# Nanobody variants against the ribosomal processing protease Prp

The target is the ribosomal processing cysteine protease Prp from Entomoplasmatales.

Target sequence: MIKVKVKHESELIIQVEISGHAESGPYGQDLVCAAVSGITFGALNALDIHFSKDIDLEVLENKVIIKNKNLENQSLQTMLEMLKIQLSTIQSQYKQFIEIMEVY

Starting nanobody and first template, numbered sequentially along the chain: QVQLVESGGGLVQPGGSLRLSCAASGFTSGNYEDTWVRQAPGKGPEWIATIFTEIFAFYADSTKGRFTISRDNAKNTLYLQMTSLKPEDTALYYCAREPVLRTRGGGKDYRGPGTQVTVSS

Backbone model:
């Protein structure tokens, strides 16, 4: 199961963390792994290109961590919201394979 | 000097198993997307498996359930565990590596010379 944790401060996204394991198995599991990794690494590259001074990206073997260092950057908030919405869209159809937890 | 070197190939009977290794050396610190590809004589390259992290590993349908990609970053080594081998798995197997963050070396694909796997009775 893939686990996503979205941390907020004053209703703004301050951190996104992706962890767990995309399991190989029945039809649908491989699709979720492909979709979530495409969304995640696409977002990492876009954030690195456009917001490198306002973001810290950590890609570890067991987790991906995105830290927002500038809550005043509205475009960065929009891109982080897009990442969350894309992951939520996958989760809505594949609830047993991905879990999203939001912390306020 | 950046280098990828595969090993562990050989001749094996149908139904057998092999573990391929890909030793990486000279790469800068960072996170890499690692891939196994095979090429049979007279065929184009066939993607087998890719690993971004332990969270995300992908497999081709032709080998799913039989082949497992893994790596040990402490040893800078990528692995392909192959089981239930079939004659159609006969190919040159090679590894390839690309940085996860493409702005930090993007467009540079590194590949090894490959290791031969032959499945025959």
């Amino acid at each position: 199961m893939i686990k996503v944790k979205v941390k907020h401060e004053s209703e703004l996204i301050i951190q996104v963390e992706i962890s767990g394991h995309a399991e190989s198995g029945p039809y649908g599991q491989d699709l979720v792994c492909a979709a979530v990794s495409g969304i995640t690494f696409g977002a990492l590259n876009a954030l690195d290109i456009h917001f490198s001074k306002d973001i810290d990206l950590e890609v570890l073997e067991n987790k991906v961590i995105i830290k927002n260092k500038n809550l005043e950057n509205q475009s960065l908030q929009t891109m982080l919201e897009m990442l969350k919405i894309q992951l939520s869209t996958i989760q809505s159809q594949y609830k047993q394979f991905i879990e999203i937890m939001e912390v306020y | 000097q950046v280098q990828l070197v595969e090993s562990g190939g050989g001749l094996v009977q149908p139904g057998g198993s092999l573990r391929l290794s890909c030793a990486a050396s000279g790469f800068t610190s960072g996170n890499y997307e690692d891939t196994w590809v095979r090429q049979a004589p007279g065929k184009g390259p066939e993607w087998i498996a890719t690993i971004f992290t332990e969270i995300f590993a992908f497999y081709a349908d032709s080998t799913k359930g039989r082949f497992t990609i893994s790596r040990d970053n402490a040893k800078n080594t990528l692995y392909l565990q192959m089981t239930s081998l079939k004659p159609e798995d006969t190919a040159l197997y090679y590894c390839a590596r690309e940085p996860v963050l493409r702005t930090r070396g993007g467009g540079k694909d590194y590949r090894g010379p490959g290791t031969q796997v032959t499945v025959s009775s």

Every structure here is modelled, and every verdict on binding comes from a prediction of the interface rather than a measurement.

## F56L

Replacing the binder's F56, in CDR2, with leucine is computed to be strongly unfavorable. In the template, the ring lies against V36, S37 and F41 on a target helix. The mutant has no reliable placement, so the reason is an inference: leucine is hydrophobic too, but probably cannot fill the space of the broad ring.

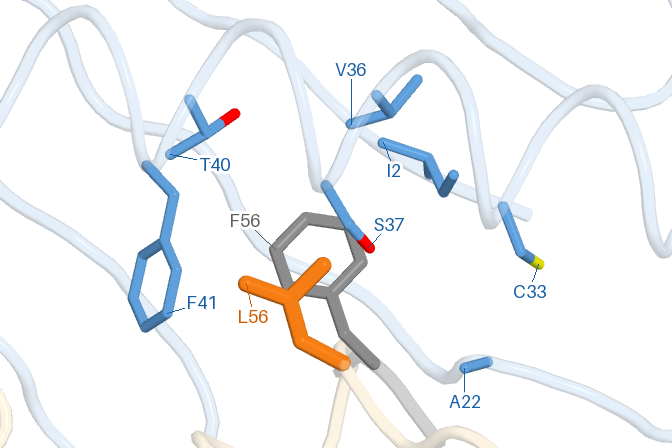
F56L near the target's V36, S37 and F41, with the old side chain in gray, the new one in orange and target residues in blue. Throughout, dashed lines are the polar contacts of just the one model drawn; the text follows the consensus of the predictions, so the two can differ.

## F52Y and R102K

This pair leaves the prediction about level. In CDR2, Y52 rests on the target's F41 as phenylalanine does. In CDR3, K102 keeps the positive charge and the backbone hydrogen bond to the target's N45. Neither conservative replacement is kept.

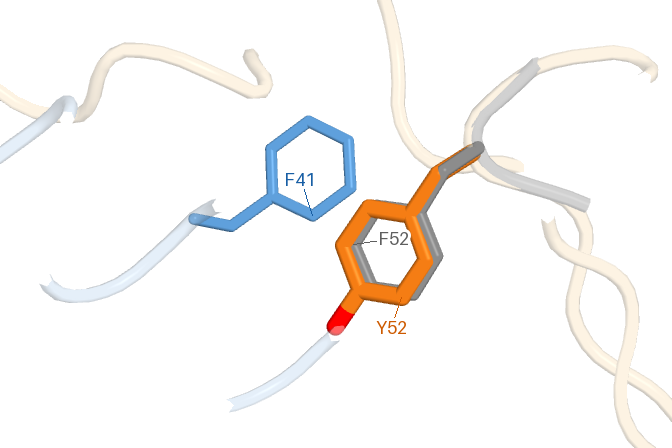
F52Y beside the target's F41.

## F56M

Methionine at binder position 56 is computed to be very unfavorable. The aromatic contact with the target's V36, S37 and F41 is given up, and no dependable pose emerges. A flexible chain seems a poor substitute for a rigid, flat ring against this helix.

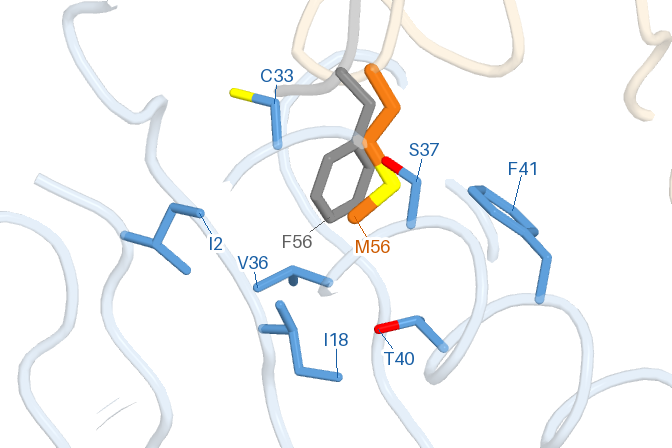
F56M among target residues including V36, S37, T40 and F41.

## R102I and R104N

Together, these CDR3 replacements are computed to be neutral. I102 retains the backbone bond to the target's N45 and also packs against that residue. N104 loses arginine's salt bridge to the target's D48 and finds no lasting partner. Elsewhere, a like-charge approach between binder E54 and target E61 disappears. Gains and losses may cancel, and the template stands.

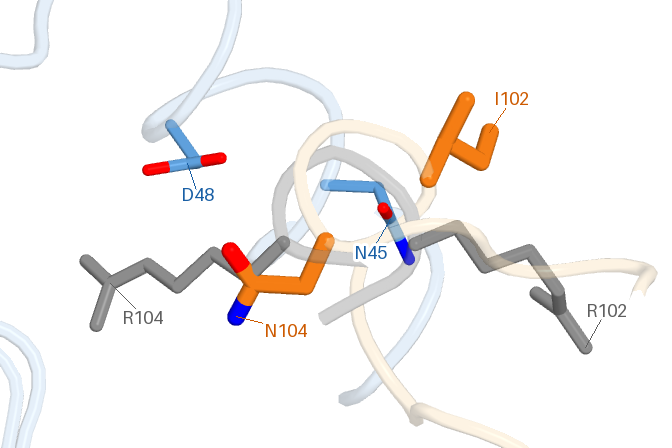
R102I and R104N with the target's N45 and D48.

## R102P

The computed effect of proline at binder position 102 is unfavorable. The template bonds to the target's N45 through the backbone here, whereas the mutant cannot be placed with confidence. Proline lacks an amide hydrogen and restricts the backbone, either of which could upset this stretch of CDR3.

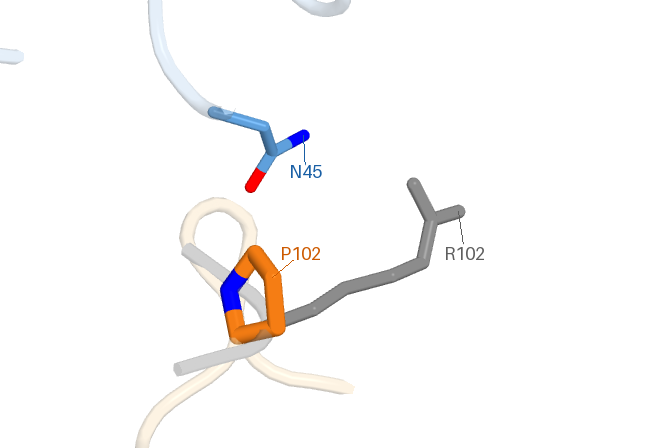
R102P next to the target's N45.

## N31V and L101Y

This double mutant is computed to be unfavorable. In the template, N31 of CDR1 touches the target's V59 and hydrogen-bonds to its backbone, while L101 of CDR3 leans on the target's L44. Valine cannot make that side-chain bond, and tyrosine may be too bulky, but the pose is uncertain and the blame cannot be divided.

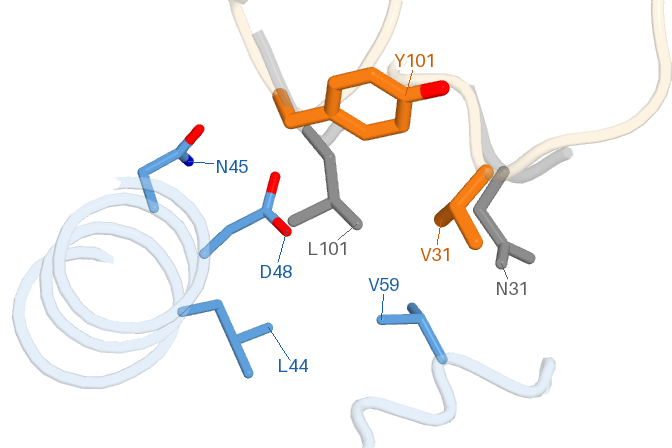
L101Y and N31V laid onto the template's pose, with the target's L44, N45, D48 and V59.

## I55L and L101I

Swapping these two residues for their isomers makes no appreciable computed difference. In CDR2, I55 touches the target's S19, N62 and K63 and shares a backbone hydrogen bond with A22. L55 instead lies along target residues I18 to H21 and pairs its backbone with E61, while the binder's E54 loses its bond to H21. I101 moves from the target's L44 to D48 and L57. The alternative packing appears comparable, and it is not adopted.

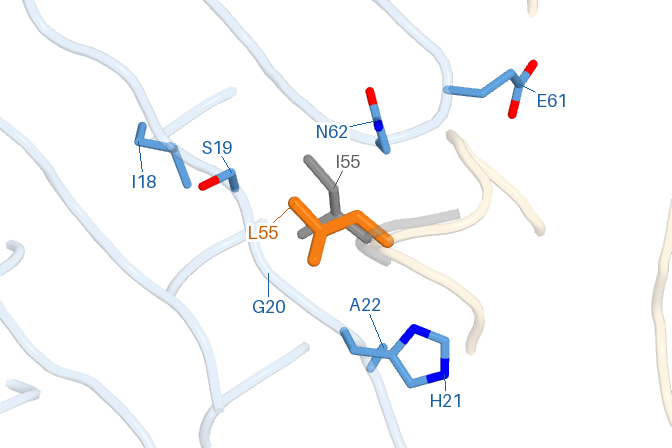
I55L with the target's I18 to A22, E61 and N62.

## E54N

E54N, in CDR2, comes out neutral in the prediction. Asparagine keeps the backbone bonds to the target's H21 and E61, removes a negative charge near E61 and adds a hydrogen bond to N62. The binder's F56 also reaches the target's I2. However, E61 loses its contact with binder T53 and its salt bridge with binder R71, which may offset the gains. The template keeps E54.

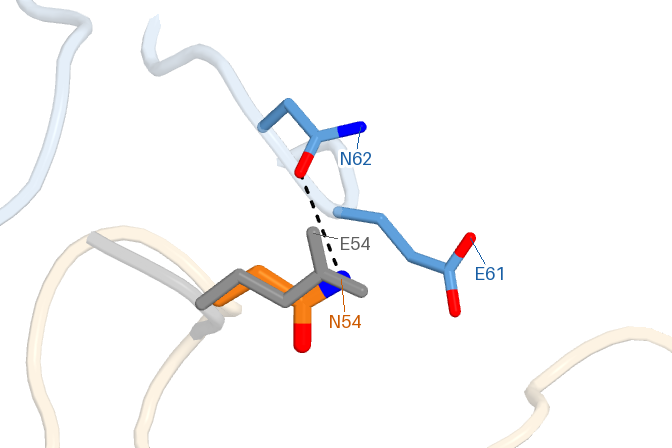
E54N beside the target's E61 and N62.

## F52N and F56M

The computation finds this pair heavily unfavorable. It removes both binder rings that meet the target's F41, and leaves no trustworthy pose. F56M alone already causes a large drop, so the mutant says little about N52.

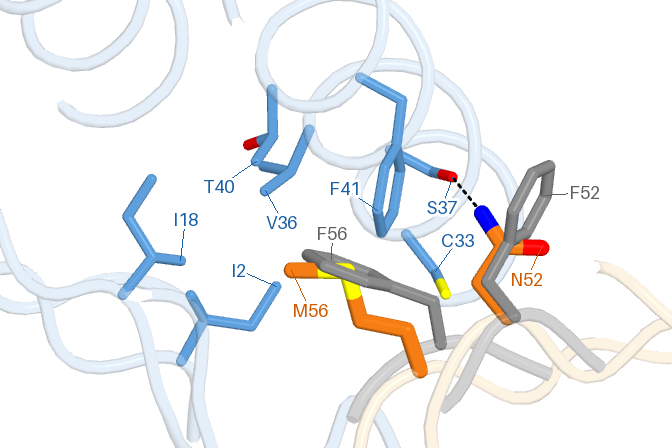
F56M and F52N facing target residues including V36, S37 and F41.

## R102N

Asparagine at binder position 102 is computed to be sharply unfavorable. Arginine's bond to the target's N45 uses the backbone, which asparagine could in principle supply, yet the mutant has no settled pose. The contacts do not explain so large a loss.

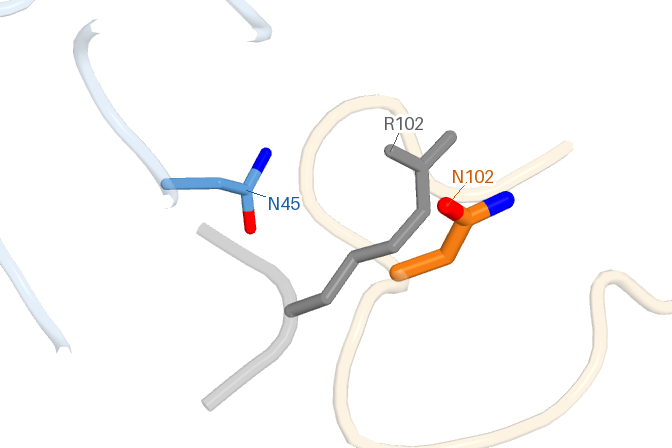
R102N near the target's N45.

## R102I

On its own, R102I is computed to be favorable. The backbone bond to the target's N45 remains, and isoleucine adds packing against the same residue. Its branched side chain may also steady the loop. Since the version that includes R104N is only neutral, the salt bridge from binder R104 to target D48 looks worth keeping. This mutant becomes the template.

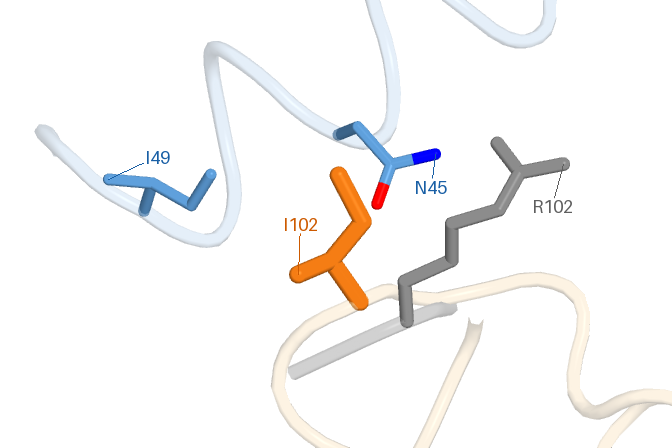
R102I with the target's N45 and I49.

## F52I and I55M

These two CDR2 replacements are computed to be strongly favorable. I52 still meets the target's F41, so that contact does not require a ring. M55 keeps the target's S19, N62 and K63, adds I18 and G20, and switches its backbone partner from A22 to E61. The binder's N73 stops packing against E61.

Methionine's longer, pliable chain plausibly fits better along the two target strands, although neither replacement is tested alone. Both join R102I in the template.

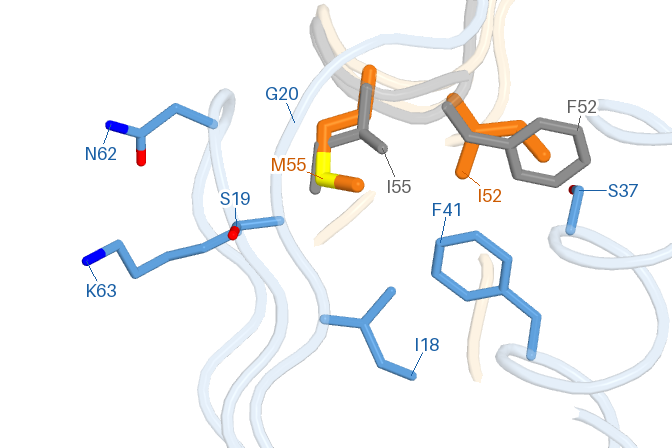
I55M and F52I with the target's I18, S19, G20, S37, F41, N62 and K63.

## N31T

Against the updated template, N31T is computed to be unfavorable. Threonine still touches the target's V59 but loses the hydrogen bond to its backbone, perhaps because its polar group has less reach. In CDR2, F58 also slips off the target's S37. New contacts from binder M55 to target A22, and from binder F56 to target I2 and A22, evidently do not compensate. N31 stays.

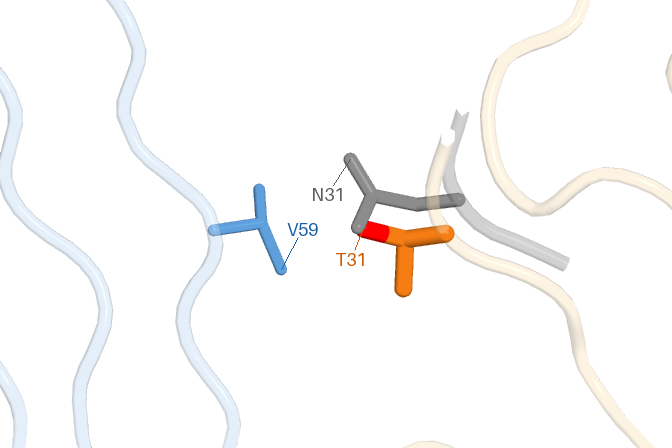
N31T beside the target's V59.

## M55D

Aspartate at binder position 55 has a markedly unfavorable computed effect. Methionine spans the target's I18, S19, G20, N62 and K63, while the mutant finds no convincing placement. A short, charged side chain probably forfeits that packing and is costly to shield from water.

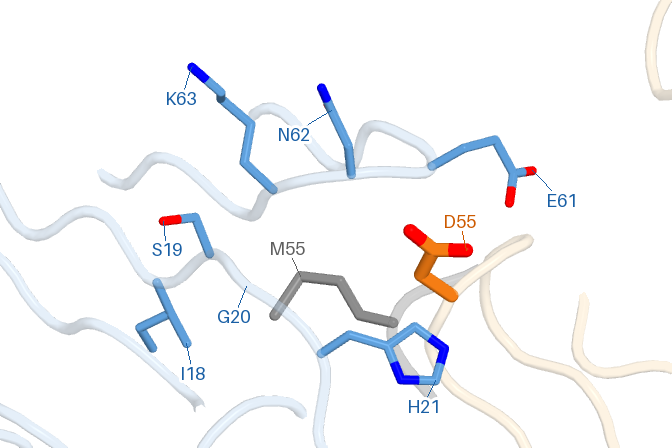
M55D laid onto the template's pose, with the target's I18 to H21 and E61 to K63.

## A57I

A57I, in CDR2, is computed to be favorable. Alanine only grazes the target's C33, and isoleucine has no persistent target contact, so the contacts do not account for the gain. An effect on the binder's own conformation between F56 and F58 is one possibility. The replacement enters the template.

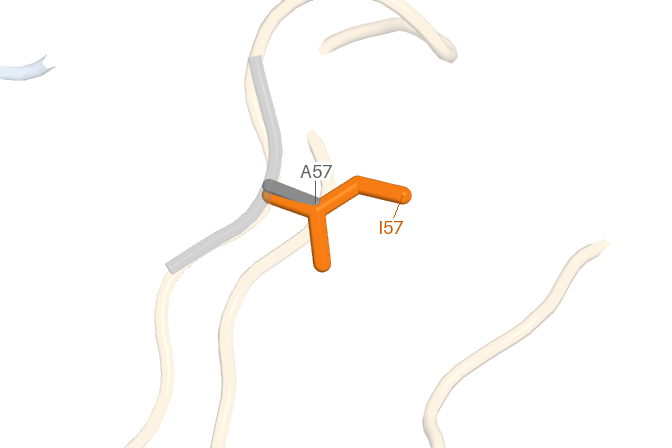
A57I, with no target residue near enough to be drawn.

## I52K and I102F

This combination is computed to be unfavorable by a wide margin. In the template, I52 sits against the target's F41, and I102 both touches and hydrogen-bonds to the target's N45. Lysine brings charge to a hydrophobic contact, and phenylalanine may crowd the helix. With no reliable pose, either or both could be responsible.

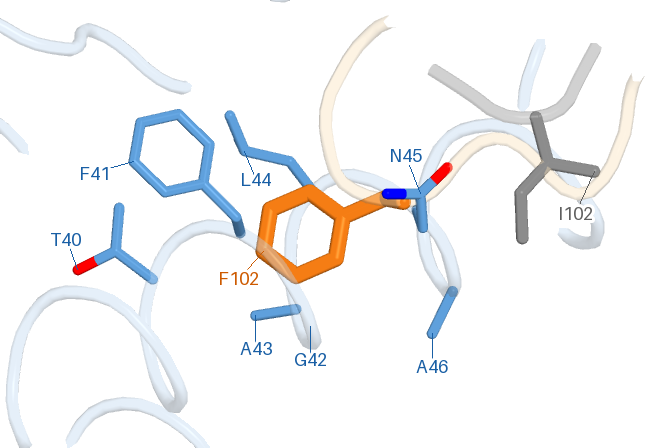
I102F laid onto the template's pose, along target residues T40 to A46.

## F56M on the current template

In this background, F56M is again computed to be strongly unfavorable. Here the mutant can be placed: M56 keeps the target's S37 and F41 but no longer touches V36. This supports the idea that the ring covers the helix more fully than methionine can.

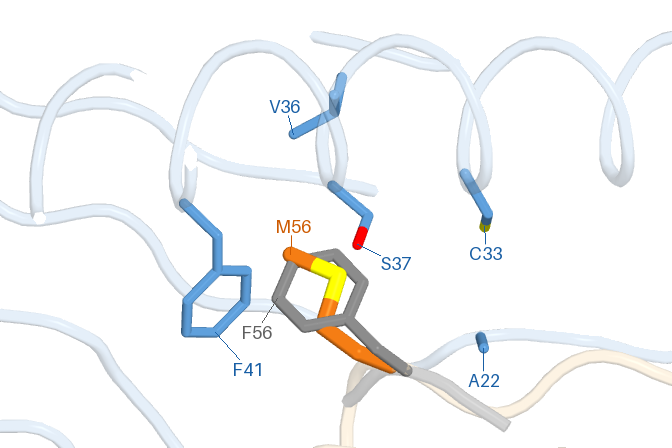
F56M with the target's A22, C33, V36, S37 and F41.

## N31F and F56Y

The prediction for this pair is decidedly unfavorable. F31 cannot make asparagine's hydrogen bond to the target's V59, and Y56 adds a hydroxyl to the ring that lies on the target's V36, S37 and F41. The pose is unresolved, and tyrosine is not tested alone, so its share of the large loss is unknown.

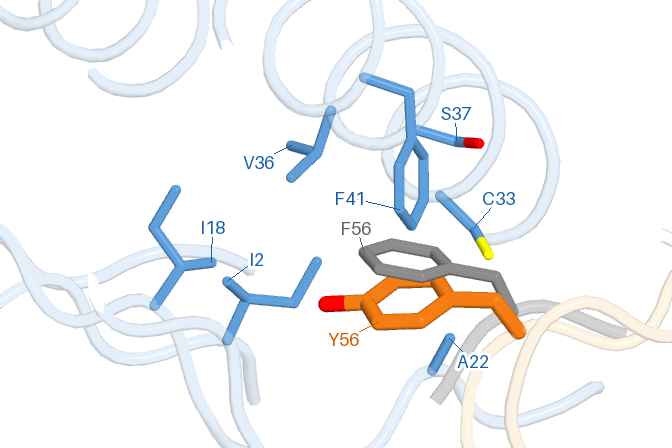
F56Y laid onto the template's pose, among target residues including I2, I18, V36 and F41.

## The final design and what the target wants

The best design carries F52I, I55M, A57I and R102I. Its interface is modelled with confidence, and it is computed to be far more favorable than the start.

Final sequence: QVQLVESGGGLVQPGGSLRLSCAASGFTSGNYEDTWVRQAPGKGPEWIATIITEMFIFYADSTKGRFTISRDNAKNTLYLQMTSLKPEDTALYYCAREPVLITRGGGKDYRGPGTQVTVSS

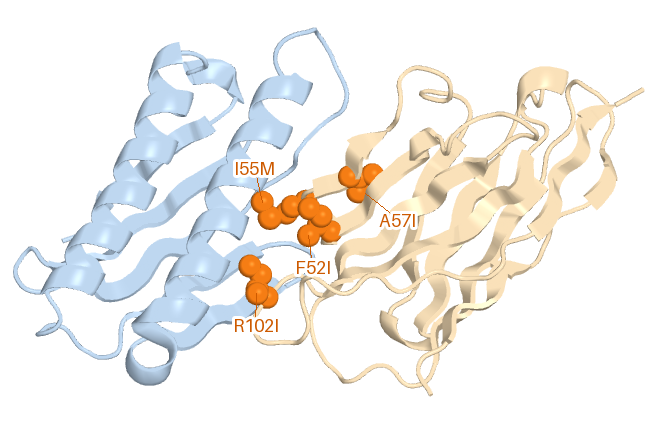
The whole final complex, with the target in pale blue, the binder in pale orange and the side chains that differ from the start as orange spheres.

The predictions favor a hydrophobic CDR2 against the target's helical face from C33 to F41. Phenylalanine at binder position 56 is the clearest preference, with the unvaried F58 covering the target's C33, A34 and S37. Binder position 52 accepts an aromatic residue or isoleucine, and the best pairing is I52 with M55, which reaches the target's strands. Isoleucine is preferred to alanine at 57, for no evident contact reason.

In CDR3, the predictions favor I102 against the target's N45 and appear to favor R104 opposite D48. In CDR1, they favor N31 bonded to the backbone of the target's V59. Framework residues K64 and R71 add modelled salt bridges to the target's D30 and E61, though neither is varied.

The predictions argue against leucine or methionine at binder position 56, aspartate at 55, threonine at 31, and proline or asparagine at 102. Lysine at 52, tyrosine at 56 or 101, phenylalanine at 102 and hydrophobic residues at 31 are also suspect, but only on the evidence of double mutants.